Designing a minibinder for dimethyladenosine transferase

The target is dimethyladenosine transferase from Actinomycetes.

Target sequence: MSYWVQSVERRITAPADRIYALIADPVRHKDFDGSGTLVEAVEVSSSVRPLGAGDWFSMTMDFHGKYTMTSTVVEAVPGERFAWQCKPHAHSSKWRFIFGGRIWRYELESDGDTTLVRETWDLREERLRMLVVVGRRQVRVAMRRTLDRIAALLEAE

Starting binder sequence: VLPILIRLLERYAGKVAPEADEGPNGDETYRAAIDYVMQAMDVLENADRMSPAELERRLRDLEDQVNA

This is the structural model for those sequences.
Amino acid sequence: MSYWVQSVERRITAPADRIYALIADPVRHKDFDGSGTLVEAVEVSSSVRPLGAGDWFSMTMDFHGKYTMTSTVVEAVPGERFAWQCKPHAHSSKWRFIFGGRIWRYELESDGDTTLVRETWDLREERLRMLVVVGRRQVRVAMRRTLDRIAALLEAE
Amino acid sequence: VLPILIRLLERYAGKVAPEADEGPNGDETYRAAIDYVMQAMDVLENADRMSPAELERRLRDLEDQVNA
């Protein structure tokens, strides 16, 4: 595993399509975010679900104050892969000169009854990856919590 | 001001990353790194409203923390 790429995995007792539908809808992200910093989606480029490659969305975050992150969907293979690249919003974020470029990626491998879900935090295109990587342990914990919360949502249904 | 702050942020990150990830004081170290970032952002946001002397003092303080 690359120093700049952190991943966690969990097998979830749910069909891959249901997991994908949850992940590919930014409005639902507040329901399973494990970081405690995501407030809500503000804008989404399309009302069609799931989102596809080239769609974008923005989120209000709260991490030592509120700010907005903007994300572009860079991978969208239904039931298999969904990823977005995020950066601070150019007009409203104090962070816009320091951060931006990291990719969040979900990979799904169905065995029919369950799905192996991998969440990846990819810093290879991050502007100040040397700074952002300092938090990688905390992010791994948050990612584990995210997968646990996704499982709780879908296994109870 | 931004190039100077970026270099300081990179140096600070390099100094603390091993402890933040693997050290026994990792959470405290991470919290200190967040505070350092917040200090740097405050300088960036307010640099055009500072005297040259105040700006120099703020940058020197940030550099001293890297070297501590």
């Amino acid at each position: 595993m690359s120093y700049w790429v952190q991943s966690v995995e969990r097998r979830i007792t749910a069909p891959a399509d249901r997991i994908y539908a949850l992940i590919a809808d930014p409005v639902r992200h507040k329901d399973f975010d494990g970081s405690g910093t995501l407030v809500e989606a503000v804008e989404v480029s399309s009302s069609v679900r799931p989102l596809g490659a080239g769609d974008w969305f923005s989120m209000t975050m709260d991490f030592h104050g509120k700010y907005t992150m903007t994300s572009t969907v860079v991978e969208a293979v239904p039931g298999e892969r969904f990823a977005w690249q995020c950066k601070p919003h150019a007009h409203s974020s104090k962070w816009r000169f320091i951060f931006g470029g990291r990719i969040w990626r979900y990979e799904l491998e169905s065995d029919g009854d369950t799905t192996l879900v991998r969440e990846t935090w990819d810093l290879r295109e991050e502007r100040l990856r040397m700074l952002v990587v300092v938090g990688r342990r905390q992010v791994r914990v948050a990612m584990r919590r995210t997968l646990d919360r996704i499982a709780a949502l879908l296994e109870a249904e | 001001v931004l190039p100077i702050l970026i270099r300081l942020l990179e140096r600070y990150a390099g100094k603390v990353a091993p402890e933040a990830d693997e050290g026994p004081n990792g959470d405290e170290t991470y919290r200190a790194a967040i505070d350092y970032v917040m200090q740097a952002m405050d300088v960036l946001e307010n640099a055009d409203r500072m005297s040259p002397a105040e700006l120099e003092r703020r940058l020197r303080d940030l550099e001293d923390q890297v070297n501590a």

All structures and effects described here come from computational prediction of the binding interface, not from measurement.

In the binder's first helix, glycine 14 makes no steady contact with the target. What does changing glycine 14 to glutamate do?

Prediction: The replacement is predicted to be very helpful, and this variant becomes the current lead. Glu14 and its neighbor Ala13 now rest against the target's Met130. A long side chain probably supplies missing contact while steadying the helix better than glycine.

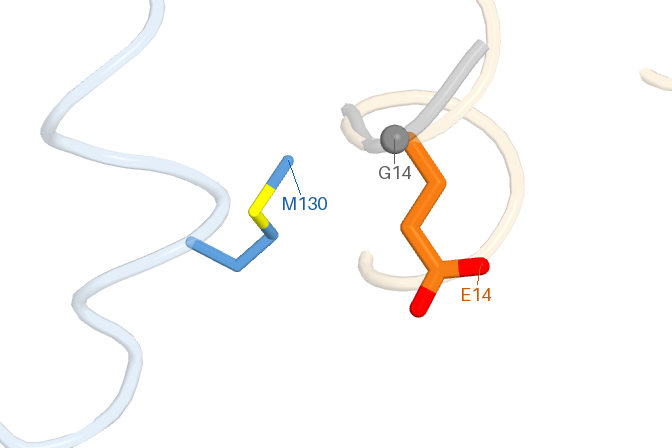
Glycine 14 to glutamate beside Met130, with the old side chain gray, the new one orange and target residues blue. In every panel, a dashed line is a polar contact in that particular model; a bond that most other predictions lack is treated as absent in the text.

Alanine 33, in the binder's second helix, only grazes the target's Val134. What happens with alanine 33 to tyrosine?

Prediction: This is predicted to be helpful, so Tyr33 joins the current lead. It packs against Val134 and hydrogen bonds to the target's backbone at Leu131. The ring likely fills space that alanine leaves empty, placing its hydroxyl near a partner.

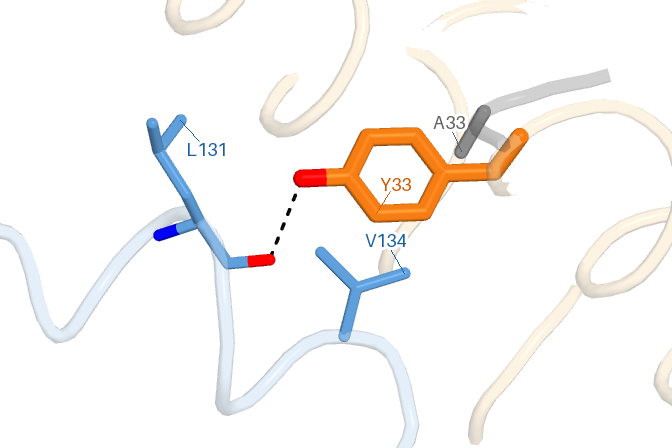
Alanine 33 to tyrosine, with the target's Leu131 and Val134.

In the first helix, Glu10 brushes the target's Leu128 and Leu131, while Pro18 has no steady partner. How do glutamate 10 to isoleucine and proline 18 to aspartate fare together?

Prediction: The pair is predicted to be helpful, and both enter the current lead. Ile10 only skims Leu131, but Asp18 forms a salt bridge with the target's Arg136, which also gains a hydrogen bond from the backbone of binder Ala17. Charge pairing is a plausible explanation, though neither replacement can be credited alone.

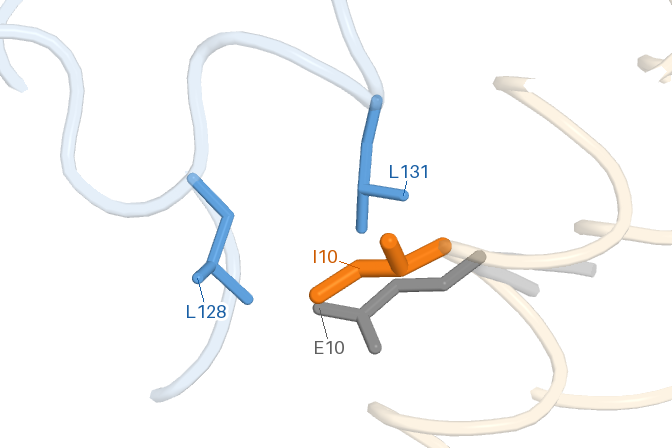
Glutamate 10 to isoleucine, with the target's Leu128 and Leu131.

The binder's Glu14 lies against Met130, and its Asp21 forms salt bridges with the target's Arg136 and Arg140. What follows from glutamate 14 to methionine plus aspartate 21 to proline?

Prediction: Together they are predicted to be harmful, and the current lead stands. Met14 hardly reaches Met130. Pro21 keeps the packing on Arg136 and a backbone hydrogen bond to the target's Arg137, but has no charge for salt bridges. That loss may matter, although this variant cannot separate the two replacements.

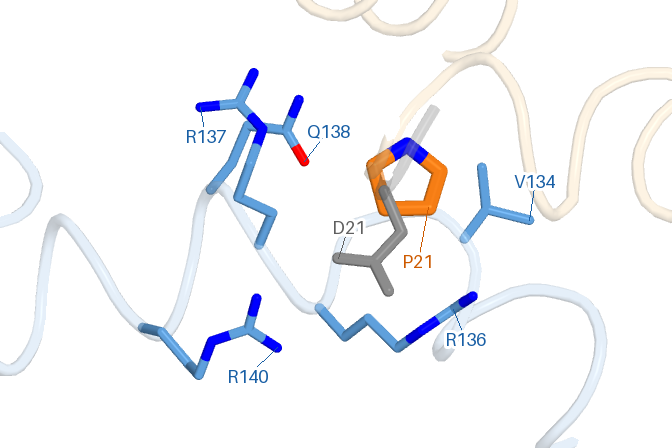
Aspartate 21 to proline, with target residues including Arg136, Arg137 and Arg140.

Ile34, in the second helix, sits against the target's Phe63 and His64. How does isoleucine 34 to histidine compare?

Prediction: It is predicted to be harmless but brings no gain, so Ile34 stays. His34 touches the same residues, suggesting that a more polar ring can cover this patch about as well.

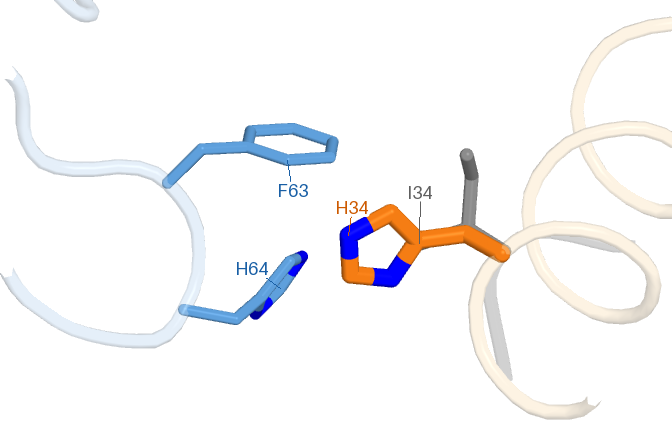
Isoleucine 34 to histidine, with the target's Phe63 and His64.

The binder's Tyr33 packs on the target's Leu131 and Val134 and hydrogen bonds to the Leu131 backbone. What about tyrosine 33 to valine?

Prediction: This variant is predicted to be very harmful and is dropped. Val33 retains only the Val134 contact. Like alanine, it seems too short to reach Leu131, and it has no hydroxyl to offer.

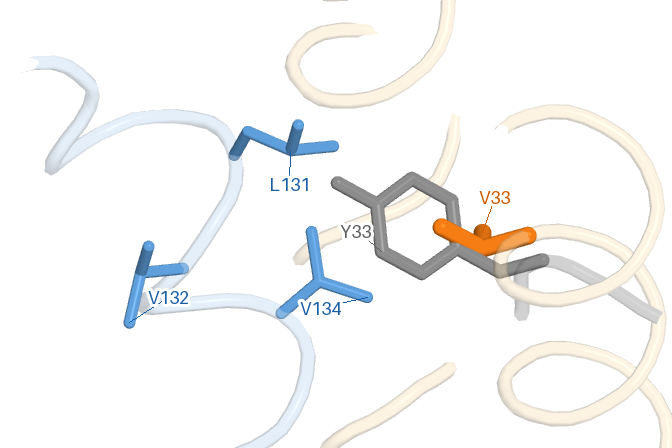
Tyrosine 33 to valine, with the target's Leu131, Val132 and Val134.

Nearby in the same helix, Tyr30 lies across the target's Val134, Gly135 and Gln138. What does tyrosine 30 to phenylalanine do?

Prediction: Removing the hydroxyl is predicted to be harmless, with no advantage over the current lead. Phe30 keeps all these contacts, so this position probably contributes through nonpolar packing.

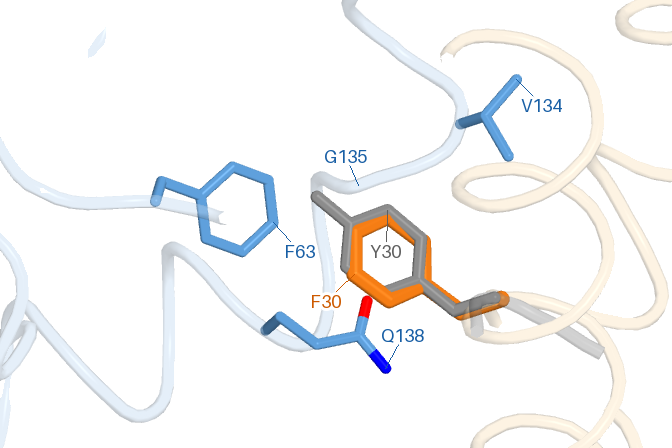
Tyrosine 30 to phenylalanine, with the target's Phe63, Val134, Gly135 and Gln138.

The current lead still has Tyr30 on that patch. What if the replacement is tyrosine 30 to arginine?

Prediction: Arginine is predicted to be very harmful and is not kept. It touches Gln138 but leaves Val134 and Gly135. A flexible, charged side chain likely covers this surface poorly, and the target's nearby arginines may repel it.

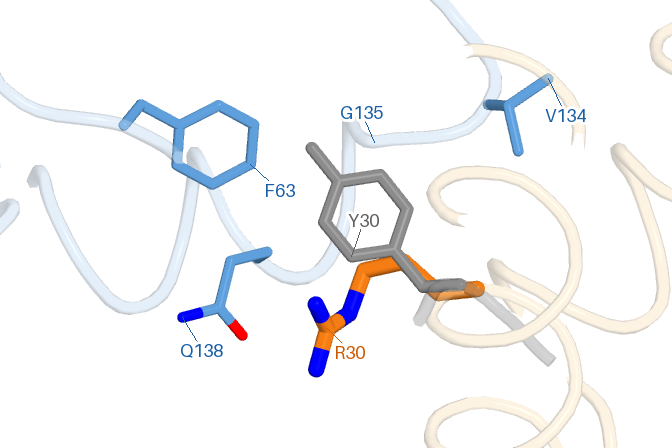
Tyrosine 30 to arginine, with the target's Phe63, Val134, Gly135 and Gln138.

Farther along the second helix, Asp48 forms a salt bridge with the target's Lys94. How does aspartate 48 to glutamine fare?

Prediction: The change is predicted to be harmless, and the current lead remains. Gln48 has no steady target contact. The lost salt bridge apparently adds little, perhaps because water competes for charges at the interface's edge.

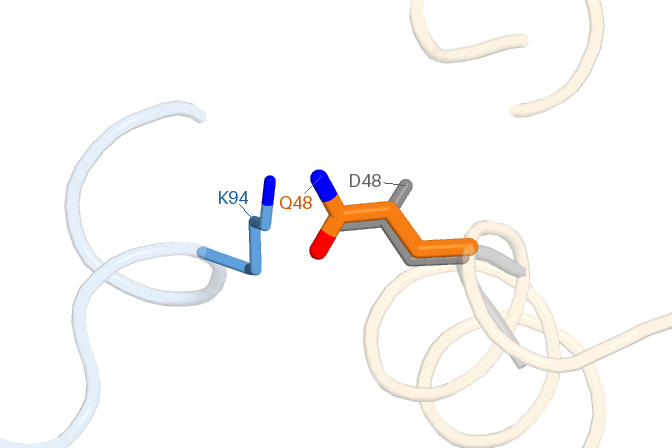
Aspartate 48 to glutamine, with the target's Lys94.

Also in the second helix, Tyr36 has no steady partner and Glu45 grazes the target's Lys94 and Trp95. What comes of tyrosine 36 to phenylalanine with glutamate 45 to aspartate?

Prediction: This combination is predicted to be harmless, no better than the current lead, and is not adopted. Phe36 still makes no steady contact, while Asp45 hydrogen bonds to Trp95. An added hydrogen bond need not improve a design.

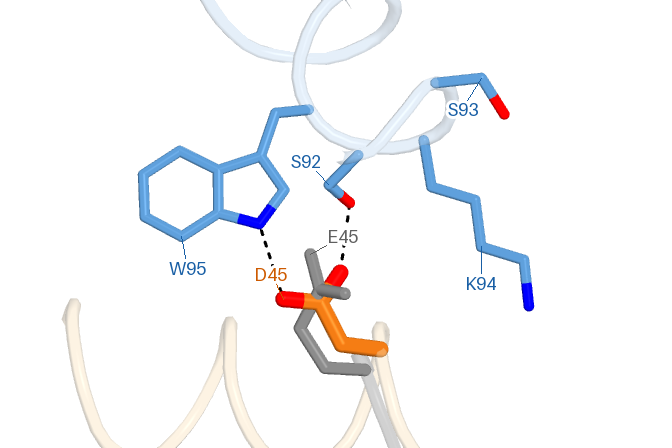
Glutamate 45 to aspartate, with target residues including Lys94 and Trp95.

The binder's Glu14 still rests on the target's Met130. What does glutamate 14 to methionine do by itself?

Prediction: Alone it is predicted to be harmless, and Glu14 stays. Met14 also packs on Met130, so reach and helix preference seem to matter more than charge. This points to Pro21 as the likelier cause of the earlier pair's decline.

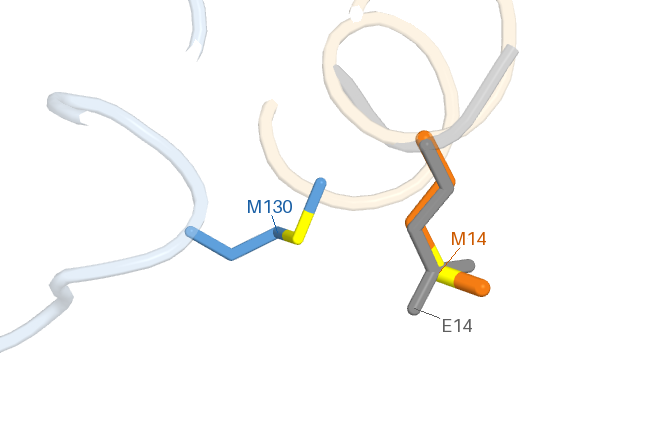
Glutamate 14 to methionine, with the target's Met130.

In the second helix, Gly26 skims the target's Arg137, and Tyr30 covers Val134, Gly135 and Gln138. How do glycine 26 to alanine and tyrosine 30 to leucine work together?

Prediction: They are predicted to be harmless overall, leaving the current lead in place. Ala26 packs on Arg137, though binder Asp21 and Gly23 lose their backbone hydrogen bonds to it. Leu30 gives up Gly135 but, unlike arginine, holds Val134. A sizable nonpolar side chain may suffice, unless Ala26 is compensating.

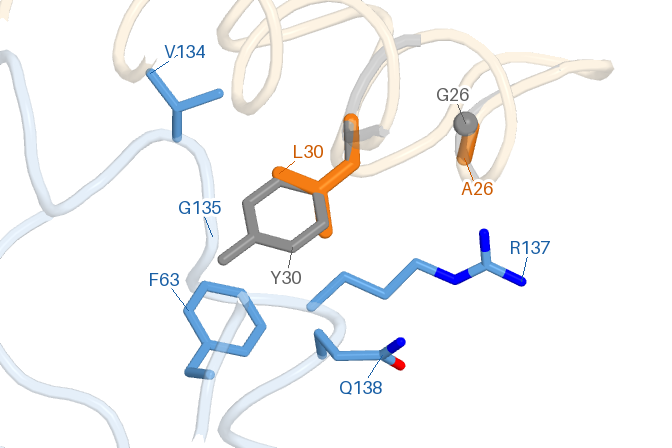
Tyrosine 30 to leucine and glycine 26 to alanine, with target residues including Val134, Arg137 and Gln138.

The binder's Asp21 pairs with the target's Arg136 and Arg140, while its Asp27 pairs with Arg137 and hydrogen bonds to Gln138. What is the effect of aspartate 21 to asparagine plus aspartate 27 to serine?

Prediction: The variant is predicted to be harmful and is set aside. Asn21 hydrogen bonds to Arg140, and Ser27 has only glancing contacts with Arg137 and Gln138. Both lose their salt bridges, suggesting that this arginine cluster prefers negative charge, though each position's share is unknown.

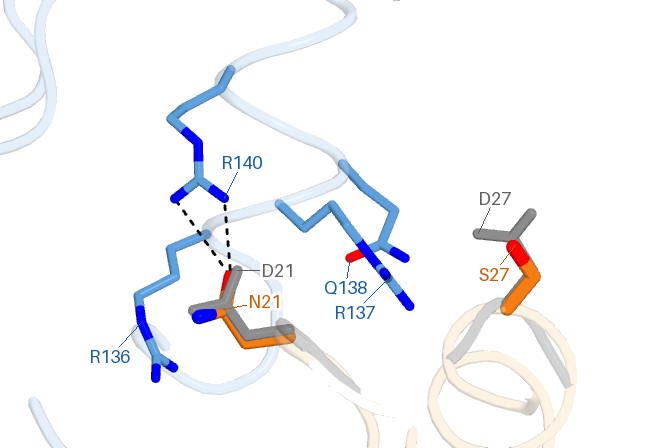
Aspartate 21 to asparagine and aspartate 27 to serine, with the target's Arg136, Arg137, Gln138 and Arg140.

Ala13, within the first helix, nestles against the target's Met130 and Leu131. What happens with alanine 13 to proline?

Prediction: Proline is predicted to be very harmful, so Ala13 remains. Pro13 touches the same residues, and the contacts do not explain so large a drop. Lacking a backbone amide hydrogen, proline may distort the helix.

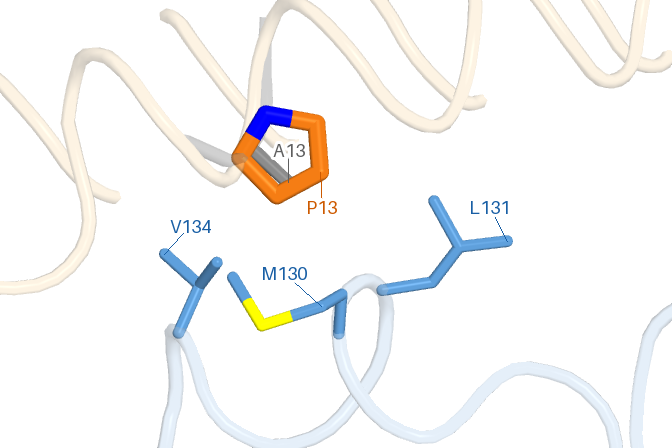
Alanine 13 to proline, with the target's Met130, Leu131 and Val134.

Leu44, in the second helix, leans on the target's Lys94. How does leucine 44 to methionine compare?

Prediction: The swap is predicted to be harmless and is not carried forward. Met44 adds packing on the target's Ile98 and a backbone hydrogen bond with Lys94, while binder Leu2 loses the target's Phe97. These shifts may offset one another.

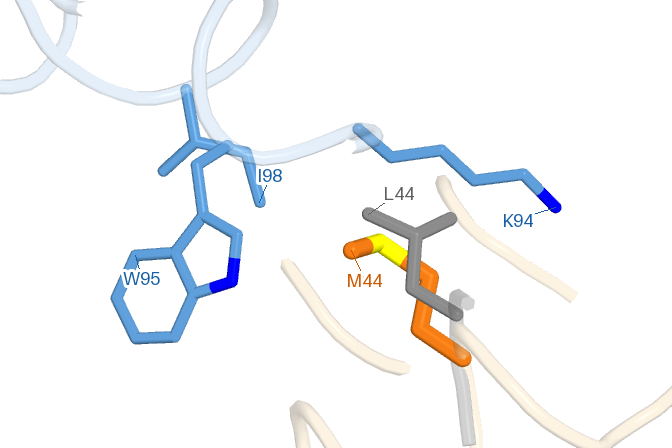
Leucine 44 to methionine, with the target's Lys94, Trp95 and Ile98.

The binder's Ile10 makes only slight contact with the target's Leu131. What does isoleucine 10 to leucine do?

Prediction: Leucine is predicted to be harmless, and the current lead keeps Ile10. Leu10 packs on both Met130 and Leu131, yet the added contact brings no clear benefit, so either shape seems acceptable.

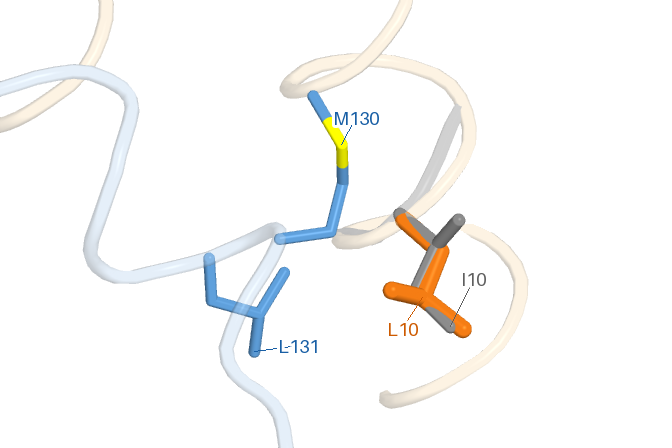
Isoleucine 10 to leucine, with the target's Met130 and Leu131.

The best design overall carries Ile10, Glu14, Asp18 and Tyr33. It is predicted to be far better than the start, with a confidently modelled interface.

Final binder sequence: VLPILIRLLIRYAEKVADEADEGPNGDETYRAYIDYVMQAMDVLENADRMSPAELERRLRDLEDQVNA

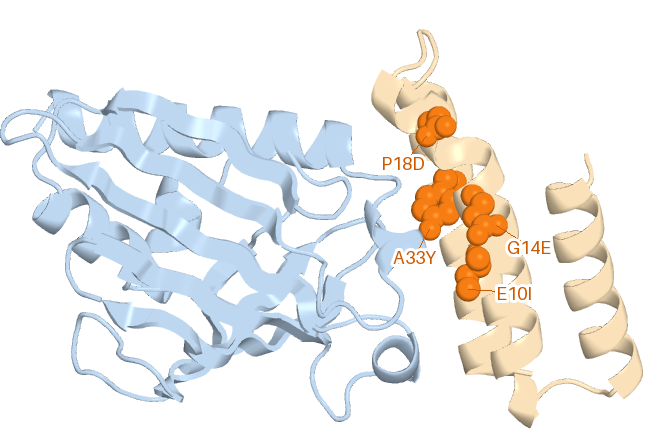
The final complex, with the target pale blue, the binder pale orange and side chains that differ from the start as orange spheres.

The predictions favor a binder that covers the target's nonpolar stretch around Met130, Leu131 and Val134. That means tyrosine at binder position 33, a large nonpolar side chain at 30, alanine at 13 and a long side chain at 14. They also favor aspartates at 18, 21 and 27, facing the target's Arg136, Arg137 and Arg140, although the evidence for these comes from paired replacements.

The binder's Leu2, Met38 and Met41 add packing around the target's Trp95, Phe97 and Ile98, but their side-chain needs are untested. Binder positions 10, 34, 36, 44, 45 and 48 tolerate modest changes. The predictions argue against proline at 13, glycine at 14, arginine at 30, small side chains at 33 and removing negative charge opposite the arginine cluster.